The binding site on this target, a Cupin 2 conserved barrel domain-containing protein from Actinomycetota, poses a problem of mixed chemistry. Aromatic and aliphatic side chains lie among charged ones, so a binder must cover nonpolar surface without stranding charges away from water. All structures here are predicted, and every binding verdict is computed from their interfaces rather than measured.

Target sequence: MSTFTRDNTELAVDVPGAGQQHRAEAGGMTIALERWNAGLDTAEWFADLPGGACQEPHWGYCLKGRVTMRYADGGTEEITAGQAYYIRPGHNAHLVEDTEFVEFTLADRTPGINTVELESAGQR

Starting design, an 82-residue minibinder: SRREEVRRLRRSVREARSPEELARALRDVAAAGAYTTRVFDLVVEVVKRSRLRDEMRKAAVWVFGAYGLGGFVIALNAALRQ

Predicted complex (target, then binder):
Amino acid sequence: MSTFTRDNTELAVDVPGAGQQHRAEAGGMTIALERWNAGLDTAEWFADLPGGACQEPHWGYCLKGRVTMRYADGGTEEITAGQAYYIRPGHNAHLVEDTEFVEFTLADRTPGINTVELESAGQR
Amino acid sequence: SRREEVRRLRRSVREARSPEELARALRDVAAAGAYTTRVFDLVVEVVKRSRLRDEMRKAAVWVFGAYGLGGFVIALNAALRQ
Repeated sequence: MSTFTRDNTELAVDVPGAGQQHRAEAGGMTIALERWNAGLDTAEWFADLPGGACQEPHWGYCLKGRVTMRYADGGTEEITAGQAYYIRPGHNAHLVEDTEFVEFTLADRTPGINTVELESAGQR
Repeated sequence: SRREEVRRLRRSVREARSPEELARALRDVAAAGAYTTRVFDLVVEVVKRSRLRDEMRKAAVWVFGAYGLGGFVIALNAALRQ
């Protein structure tokens, strides 16, 4: 059994002023240790994605902070420290506080779900 | 070897000259589980020097999104606001 910390995983995303993501893969899952700054809102960043939103489901646990999730269907949810969560597809996020969480996604072995959209974008 | 594969994948990203070439290179990186900060930095460089900057950026964003790399979407768009 492997344990993962920010010291033993790869710093995969590092955005000055916004946050960091450390990543590892194990057991068919991507494991991300993330820190993001208060005030970050994903809507501008995700504007070019299908539906203007992230379509990836996320599972995780919030270690610190507070995030408001906004969904394409109009729903909202709040995630706070001490909660395990499921974030469904069609989401954007607003970080109310500096946040820290561990997030799990399925390792990307099924690109067919998004292949049609990628082919349209890449085949222009 | 793994090291040779990673070098080859990084070269394909660095050498991409069109949105289609960049998207293909990034899908190959994803399939190999080889997304790293170095690959991300190469994407930024390639996009910034391209005459098709917005098209290249969009292609990378779509591939990152398709493979669940929302953090890279945020990072790329932040890096290119300059």

All mutations are in the binder, and each trial is made from, and compared with, the best design so far.

If A30L, W62R and Y67Q are made, as in trial 1, the binder is predicted to bind far better. In binder helix 4, R62 keeps the tryptophan's hydrogen bond to the backbone of target D48 but gives up packing against target P50 and L118. Q67 trades the tyrosine's packing on target P111 for light contact with target E56 and R109 to P111, while L30, in helix 2, newly grazes target P111 to I113. The binder shifts, bringing its I74 onto target W36. Polar side chains may suit this charged region better than aromatics, but no mutation is isolated. All three are carried forward.

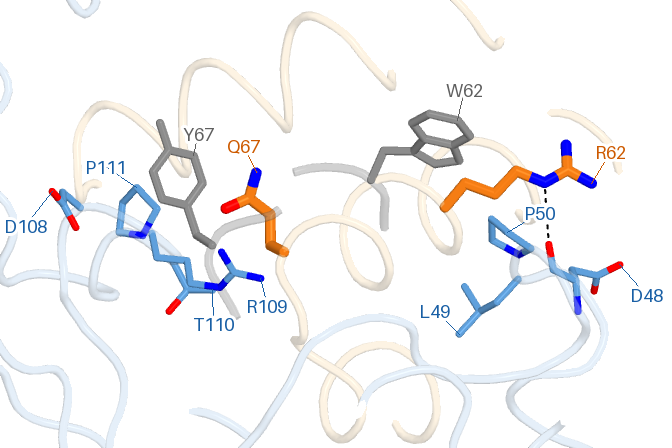
Y67Q and W62R near target D48, P50 and R109 to P111, with old side chains gray, new ones orange and target residues blue. These views use one predicted model apiece and draw its polar contacts as dashes; the text follows the consensus of the predictions, so the two can differ.

For A34L with R57H, trial 2, the takeaway is that predicted binding deteriorates sharply. Beforehand, binder loop residue A34 brushes target N114, and R57 in helix 4 forms a salt bridge with target D48. The variant cannot be placed reliably. A shorter, mostly neutral histidine probably cannot sustain that bridge, though the leucine may also contribute.

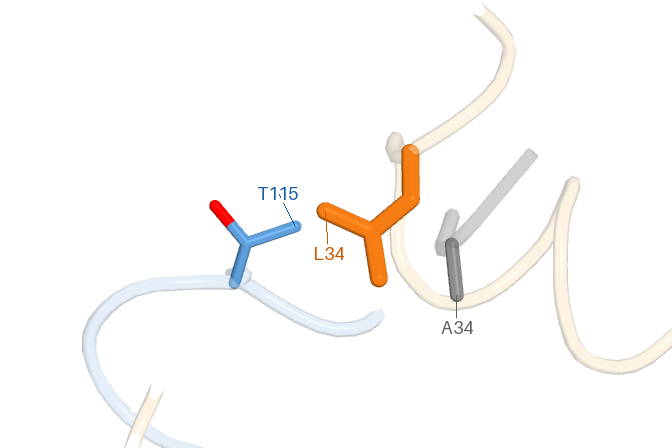
A34L beside target T115.

Trial 3 evaluates R8A, D28E and R57N, and the computed call is strongly unfavorable. Again no dependable binding geometry emerges. Binder R8 and D28 have no lasting target contact, so suspicion falls on position 57, where asparagine offers no charge to pair with target D48.

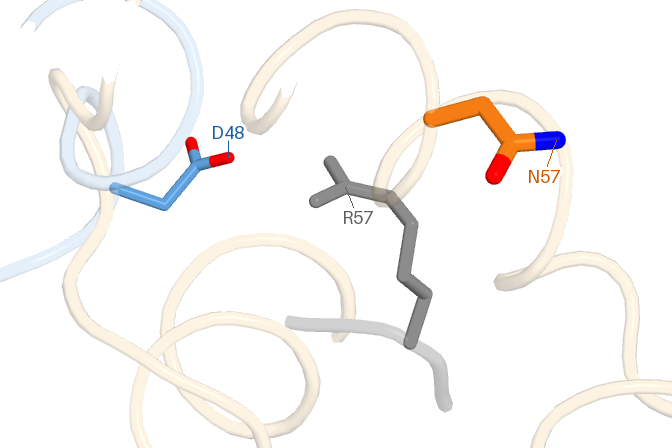
R57N near target D48, with the variant laid onto the earlier design's pose.

Trial 4 tries R53P and F72E, and binding rises, according to the model. In binder helix 5, F72 lies against target A12, V13, R23 and I113; E72 retains the V13 contact and forms a salt bridge with R23. Position 53 stays clear of the target. As the binder resettles, its T37 meets target A12 and its Q67 gains a backbone hydrogen bond to target T110. The charge pair is a plausible cause, although the proline could also affect helix 4. Both mutations are carried forward.

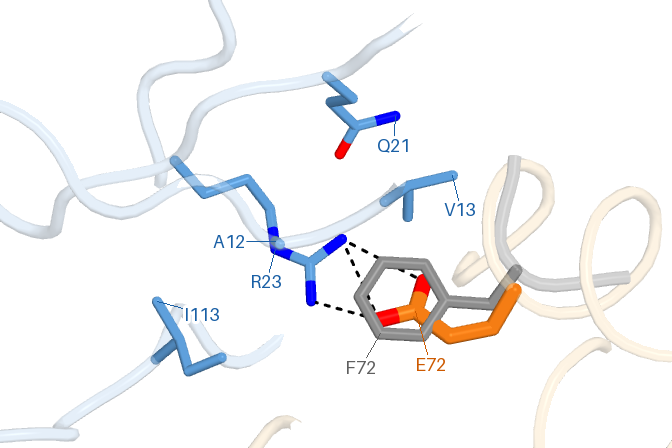
F72E among target A12, V13, Q21, R23 and I113.

Modelled binding with I74Y and N77M, trial 5, worsens greatly. In binder helix 5, I74 nestles among target V15, W36, W45 and F46; tyrosine adds target A18 and L40 but loses F46. M77 still rests on target W45, but cannot make the asparagine's hydrogen bond to its backbone. The binder moves, losing its Q67 bond and the packing of its A78 on target W45. Larger side chains seem a poor exchange for fit and hydrogen bonding here.

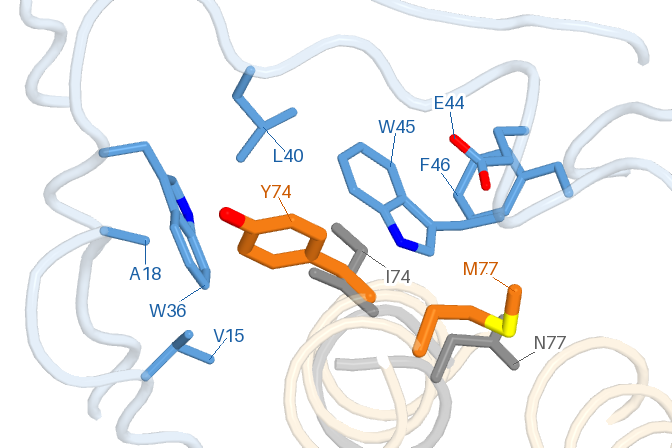
I74Y and N77M among target V15, W36, L40, W45 and F46.

Looking at R10Y, V39I and E45R in trial 6, the predicted verdict is neutral. R10, in binder helix 1, lies against target G122 and hydrogen-bonds to its backbone; tyrosine does neither. Binder positions 39 and 45 remain outside the interface. New contacts from binder Y35 and T36 to target N114 may offset the loss, although binder R7 also nears the like charge of target R124. The trial 4 design remains the best design so far.

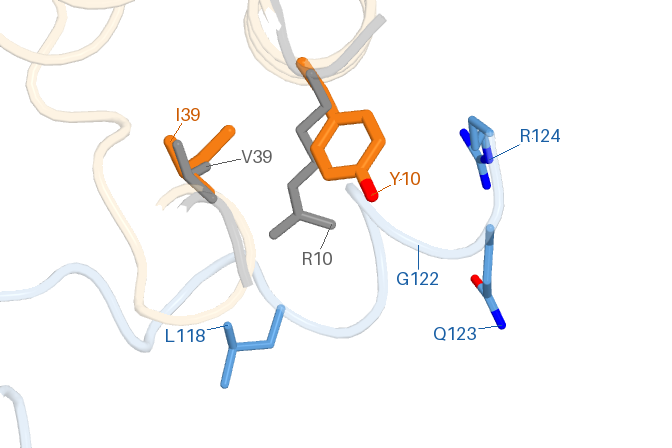
R10Y and V39I with target L118 and G122 to R124.

If R38L, L69Q and A78G are made, as in trial 7, the binder is expected to bind far worse. Position 38 in helix 3 loses faint contacts with target E119 and Q123. Loop residue 69 leaves target T110 and only skims target R23, while glycine at 78 lacks the methyl group that sat on target W45. The pose changes and the binder's Q67 bond breaks. Several small losses of packing may add up.

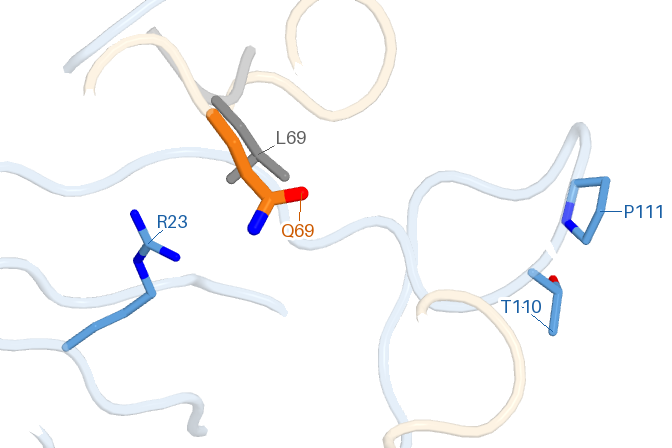
L69Q near target R23, T110 and P111.

The takeaway for R14E and R57F, trial 8, is that computed binding deteriorates markedly. Binder position 14 loses a marginal contact with target R124, and F57 merely grazes target D48, where arginine formed a salt bridge. The binder also loses its Q67 bond, I74's contact with target F46 and A78's with target W45. Histidine, asparagine and phenylalanine at 57 all accompany large declines, suggesting that the charge matters, though none is tested alone.

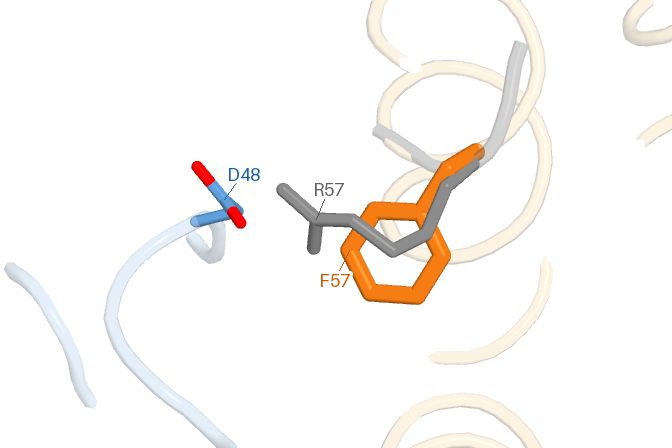
R57F beside target D48.

Trial 9 evaluates R3F, A34F and R38N, and the predicted call is strongly unfavorable. Binder A34 lightly contacts target L118, and R38 target E119 and Q123, whereas none of the new side chains engages the target steadily. The binder shifts, separating its T37 from target A12 and breaking its Q67 bond. The faint contacts at the mutated positions do not explain so large a decline.

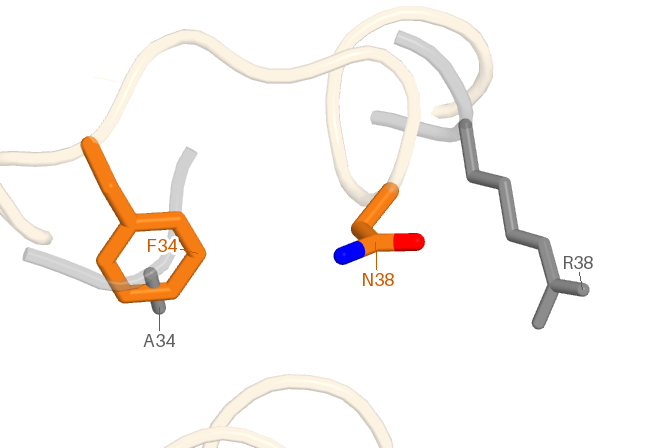
R38N and A34F, with the old binder laid onto the new pose and no target residue close enough to draw.

With R3M and G68D in trial 10, binding drops steeply, per the model. Binder position 3 has no steady contact either way. Loop residue G68 sits at the edge of target E56 and T110; aspartate gains a hydrogen bond to target H58 and contact with target T105, but presses its negative charge against target E56. That repulsion probably outweighs the gains, and the binder moves and loses its Q67 bond.

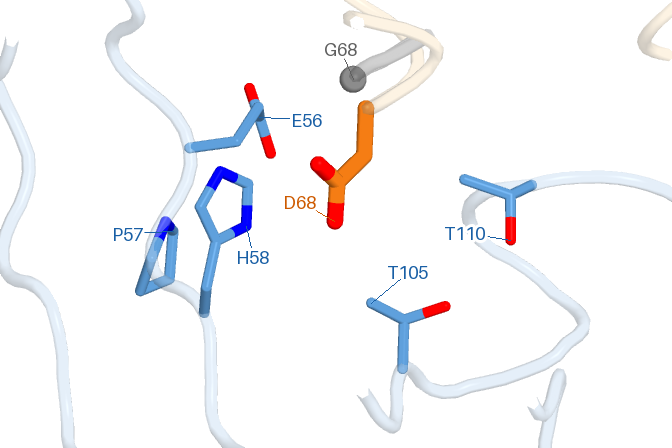
G68D among target E56, H58, T105 and T110.

Predicted binding with T36D and G65A, trial 11, worsens greatly. Binder loop residue T36 rests against target L118, while aspartate leaves it for a glancing contact with the acidic target E10. In helix 4, A65 meets target L49 more fully than glycine does, yet the pose shifts and the binder's Q67 bond is lost. Aspartate may be ill suited to a nonpolar neighbor, or the added methyl may act as a wedge.

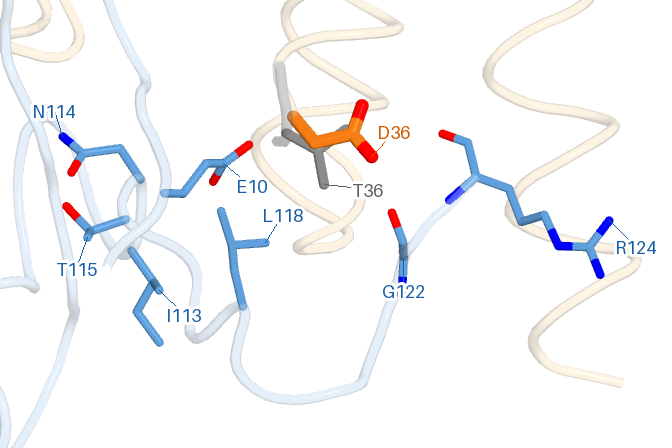
T36D with target E10, I113 to T115 and L118.

Looking at R7K and R10L in trial 12, the computed verdict is unfavorable. Both helix 1 positions disengage: 7 from a light contact with target A121, and 10 from its packing and hydrogen bond with target G122. Since the R10Y variant holds steady without those G122 contacts, the difference may be that here no new contacts compensate, and the binder shifts and loses its Q67 bond.

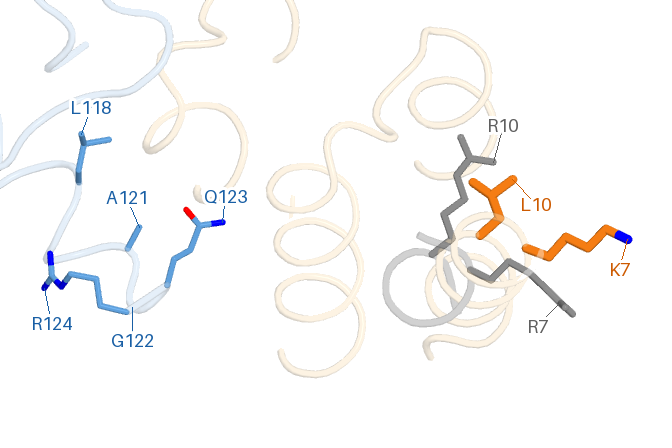
R10L and R7K near target L118 and A121 to R124.

If L30A, R38E and G65A are made, as in trial 13, the binder is predicted to bind far worse. Position 30 loses its slight contact with target P111, position 38 withdraws from target E119 and Q123, and A65 again presses on target L49. In the altered pose, binder T37 hydrogen-bonds to target E10, but the Q67 bond is gone. Charge reversal near target E119 and added bulk at binder position 65 are both plausible causes.

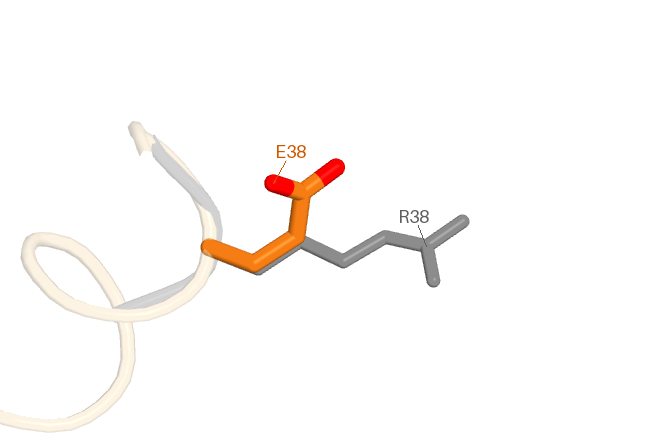
R38E, with the old binder laid onto the new pose and no target residue within drawing range.

For R38I, G71S and A75E, trial 14, the takeaway is that modelled binding deteriorates sharply. The prediction yields no trustworthy placement. Beforehand, G71 in binder helix 5 just reaches target V13 and Q21, and A75 target V13 and V15. Larger polar groups may fit poorly against these valines, although binder R38 is also removed, and every variant lacking it fares much worse.

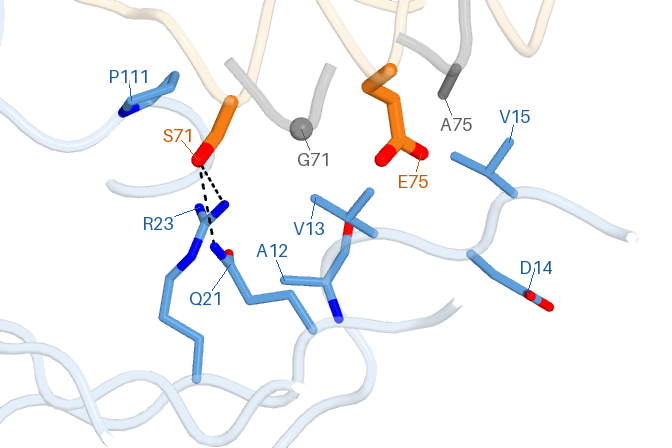
G71S and A75E facing target V13, D14, V15 and Q21.

Trial 15 evaluates R10W and Y35K, and the computed call is strongly unfavorable. Binder W10 gives up the bond to target G122 and only brushes target L118 and E119. Loop residue 35 exchanges light contacts with target R23, I113 and L118 for a salt bridge with target E10. Binder T36, T37 and R81 gain hydrogen bonds to target R23, E10 and E44 respectively, while the Q67 bond disappears. Given these gains, the contacts do not readily explain the decline.

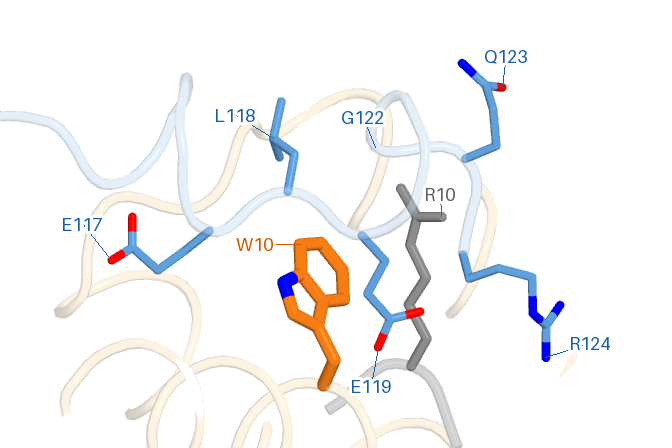
R10W near target L118, E119 and G122.

Trial 16 tries A66M, V73F and I74L, and binding drops steeply, according to the model. Binder A66 lies lightly against target E56 and R109, V73 against target F46, and I74 within the target's aromatic cluster. The variant has no reliable pose, so its contacts are unknown. Extra bulk at 66 and 73, or altered branching at 74, may disrupt a close fit.

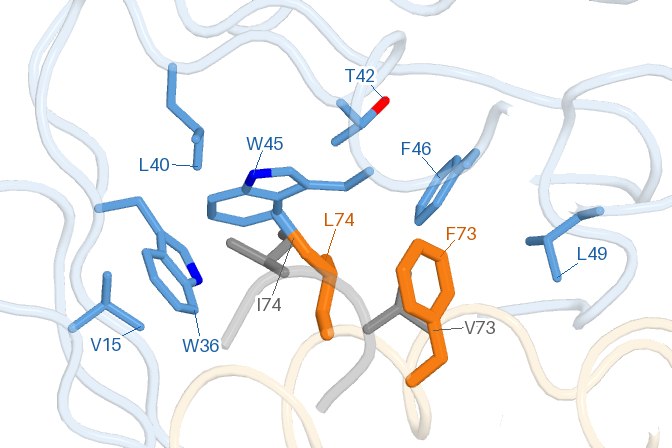
I74L and V73F among target V15, W36, W45, F46 and L49.

The best design overall is that of trial 4. It carries A30L, R53P, W62R, Y67Q and F72E, and is predicted to bind far better than the start, with a confidently modelled interface.

Final sequence: SRREEVRRLRRSVREARSPEELARALRDVLAAGAYTTRVFDLVVEVVKRSRLPDEMRKAAVRVFGAQGLGGEVIALNAALRQ

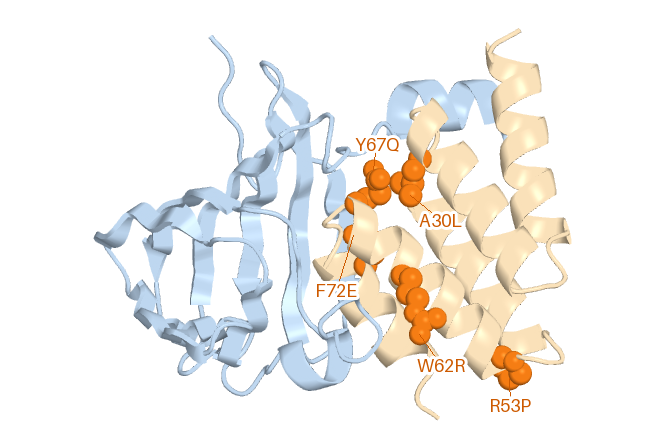
The whole final complex, with the target pale blue, the binder pale orange and side chains that differ from the start as orange spheres.

The predictions favor a binder whose helices 4 and 5 combine compact nonpolar side chains with matched charges. Binder V73, I74 and A78 cover the target patch of V15, W36, W45 and F46, while V61 meets target L49 and L69 target T110. Salt bridges join binder R57 to target D48, E72 to target R23, R81 to target E44 and, from helix 1, R2 to target E117. A positive side chain at 57 has the most support; positions 2 and 81 are never varied.

They also favor hydrogen bonds to the target backbone, from binder R62 to D48 and from binder N77 to W45; the one from binder R10 to G122 appears replaceable in some settings. The backbone bond between binder Q67 and target T110 is lost in every poorer variant of the final design that can be placed, so it may mark the preferred pose.

The predictions disfavor an acid at binder position 68 beside target E56, larger side chains at binder positions 34, 65, 71 and 75, reshaping of 73 and 74, and replacement of R57 or R38, the latter for reasons its faint contacts leave unclear. Because every trial combines mutations, each of these preferences remains an inference.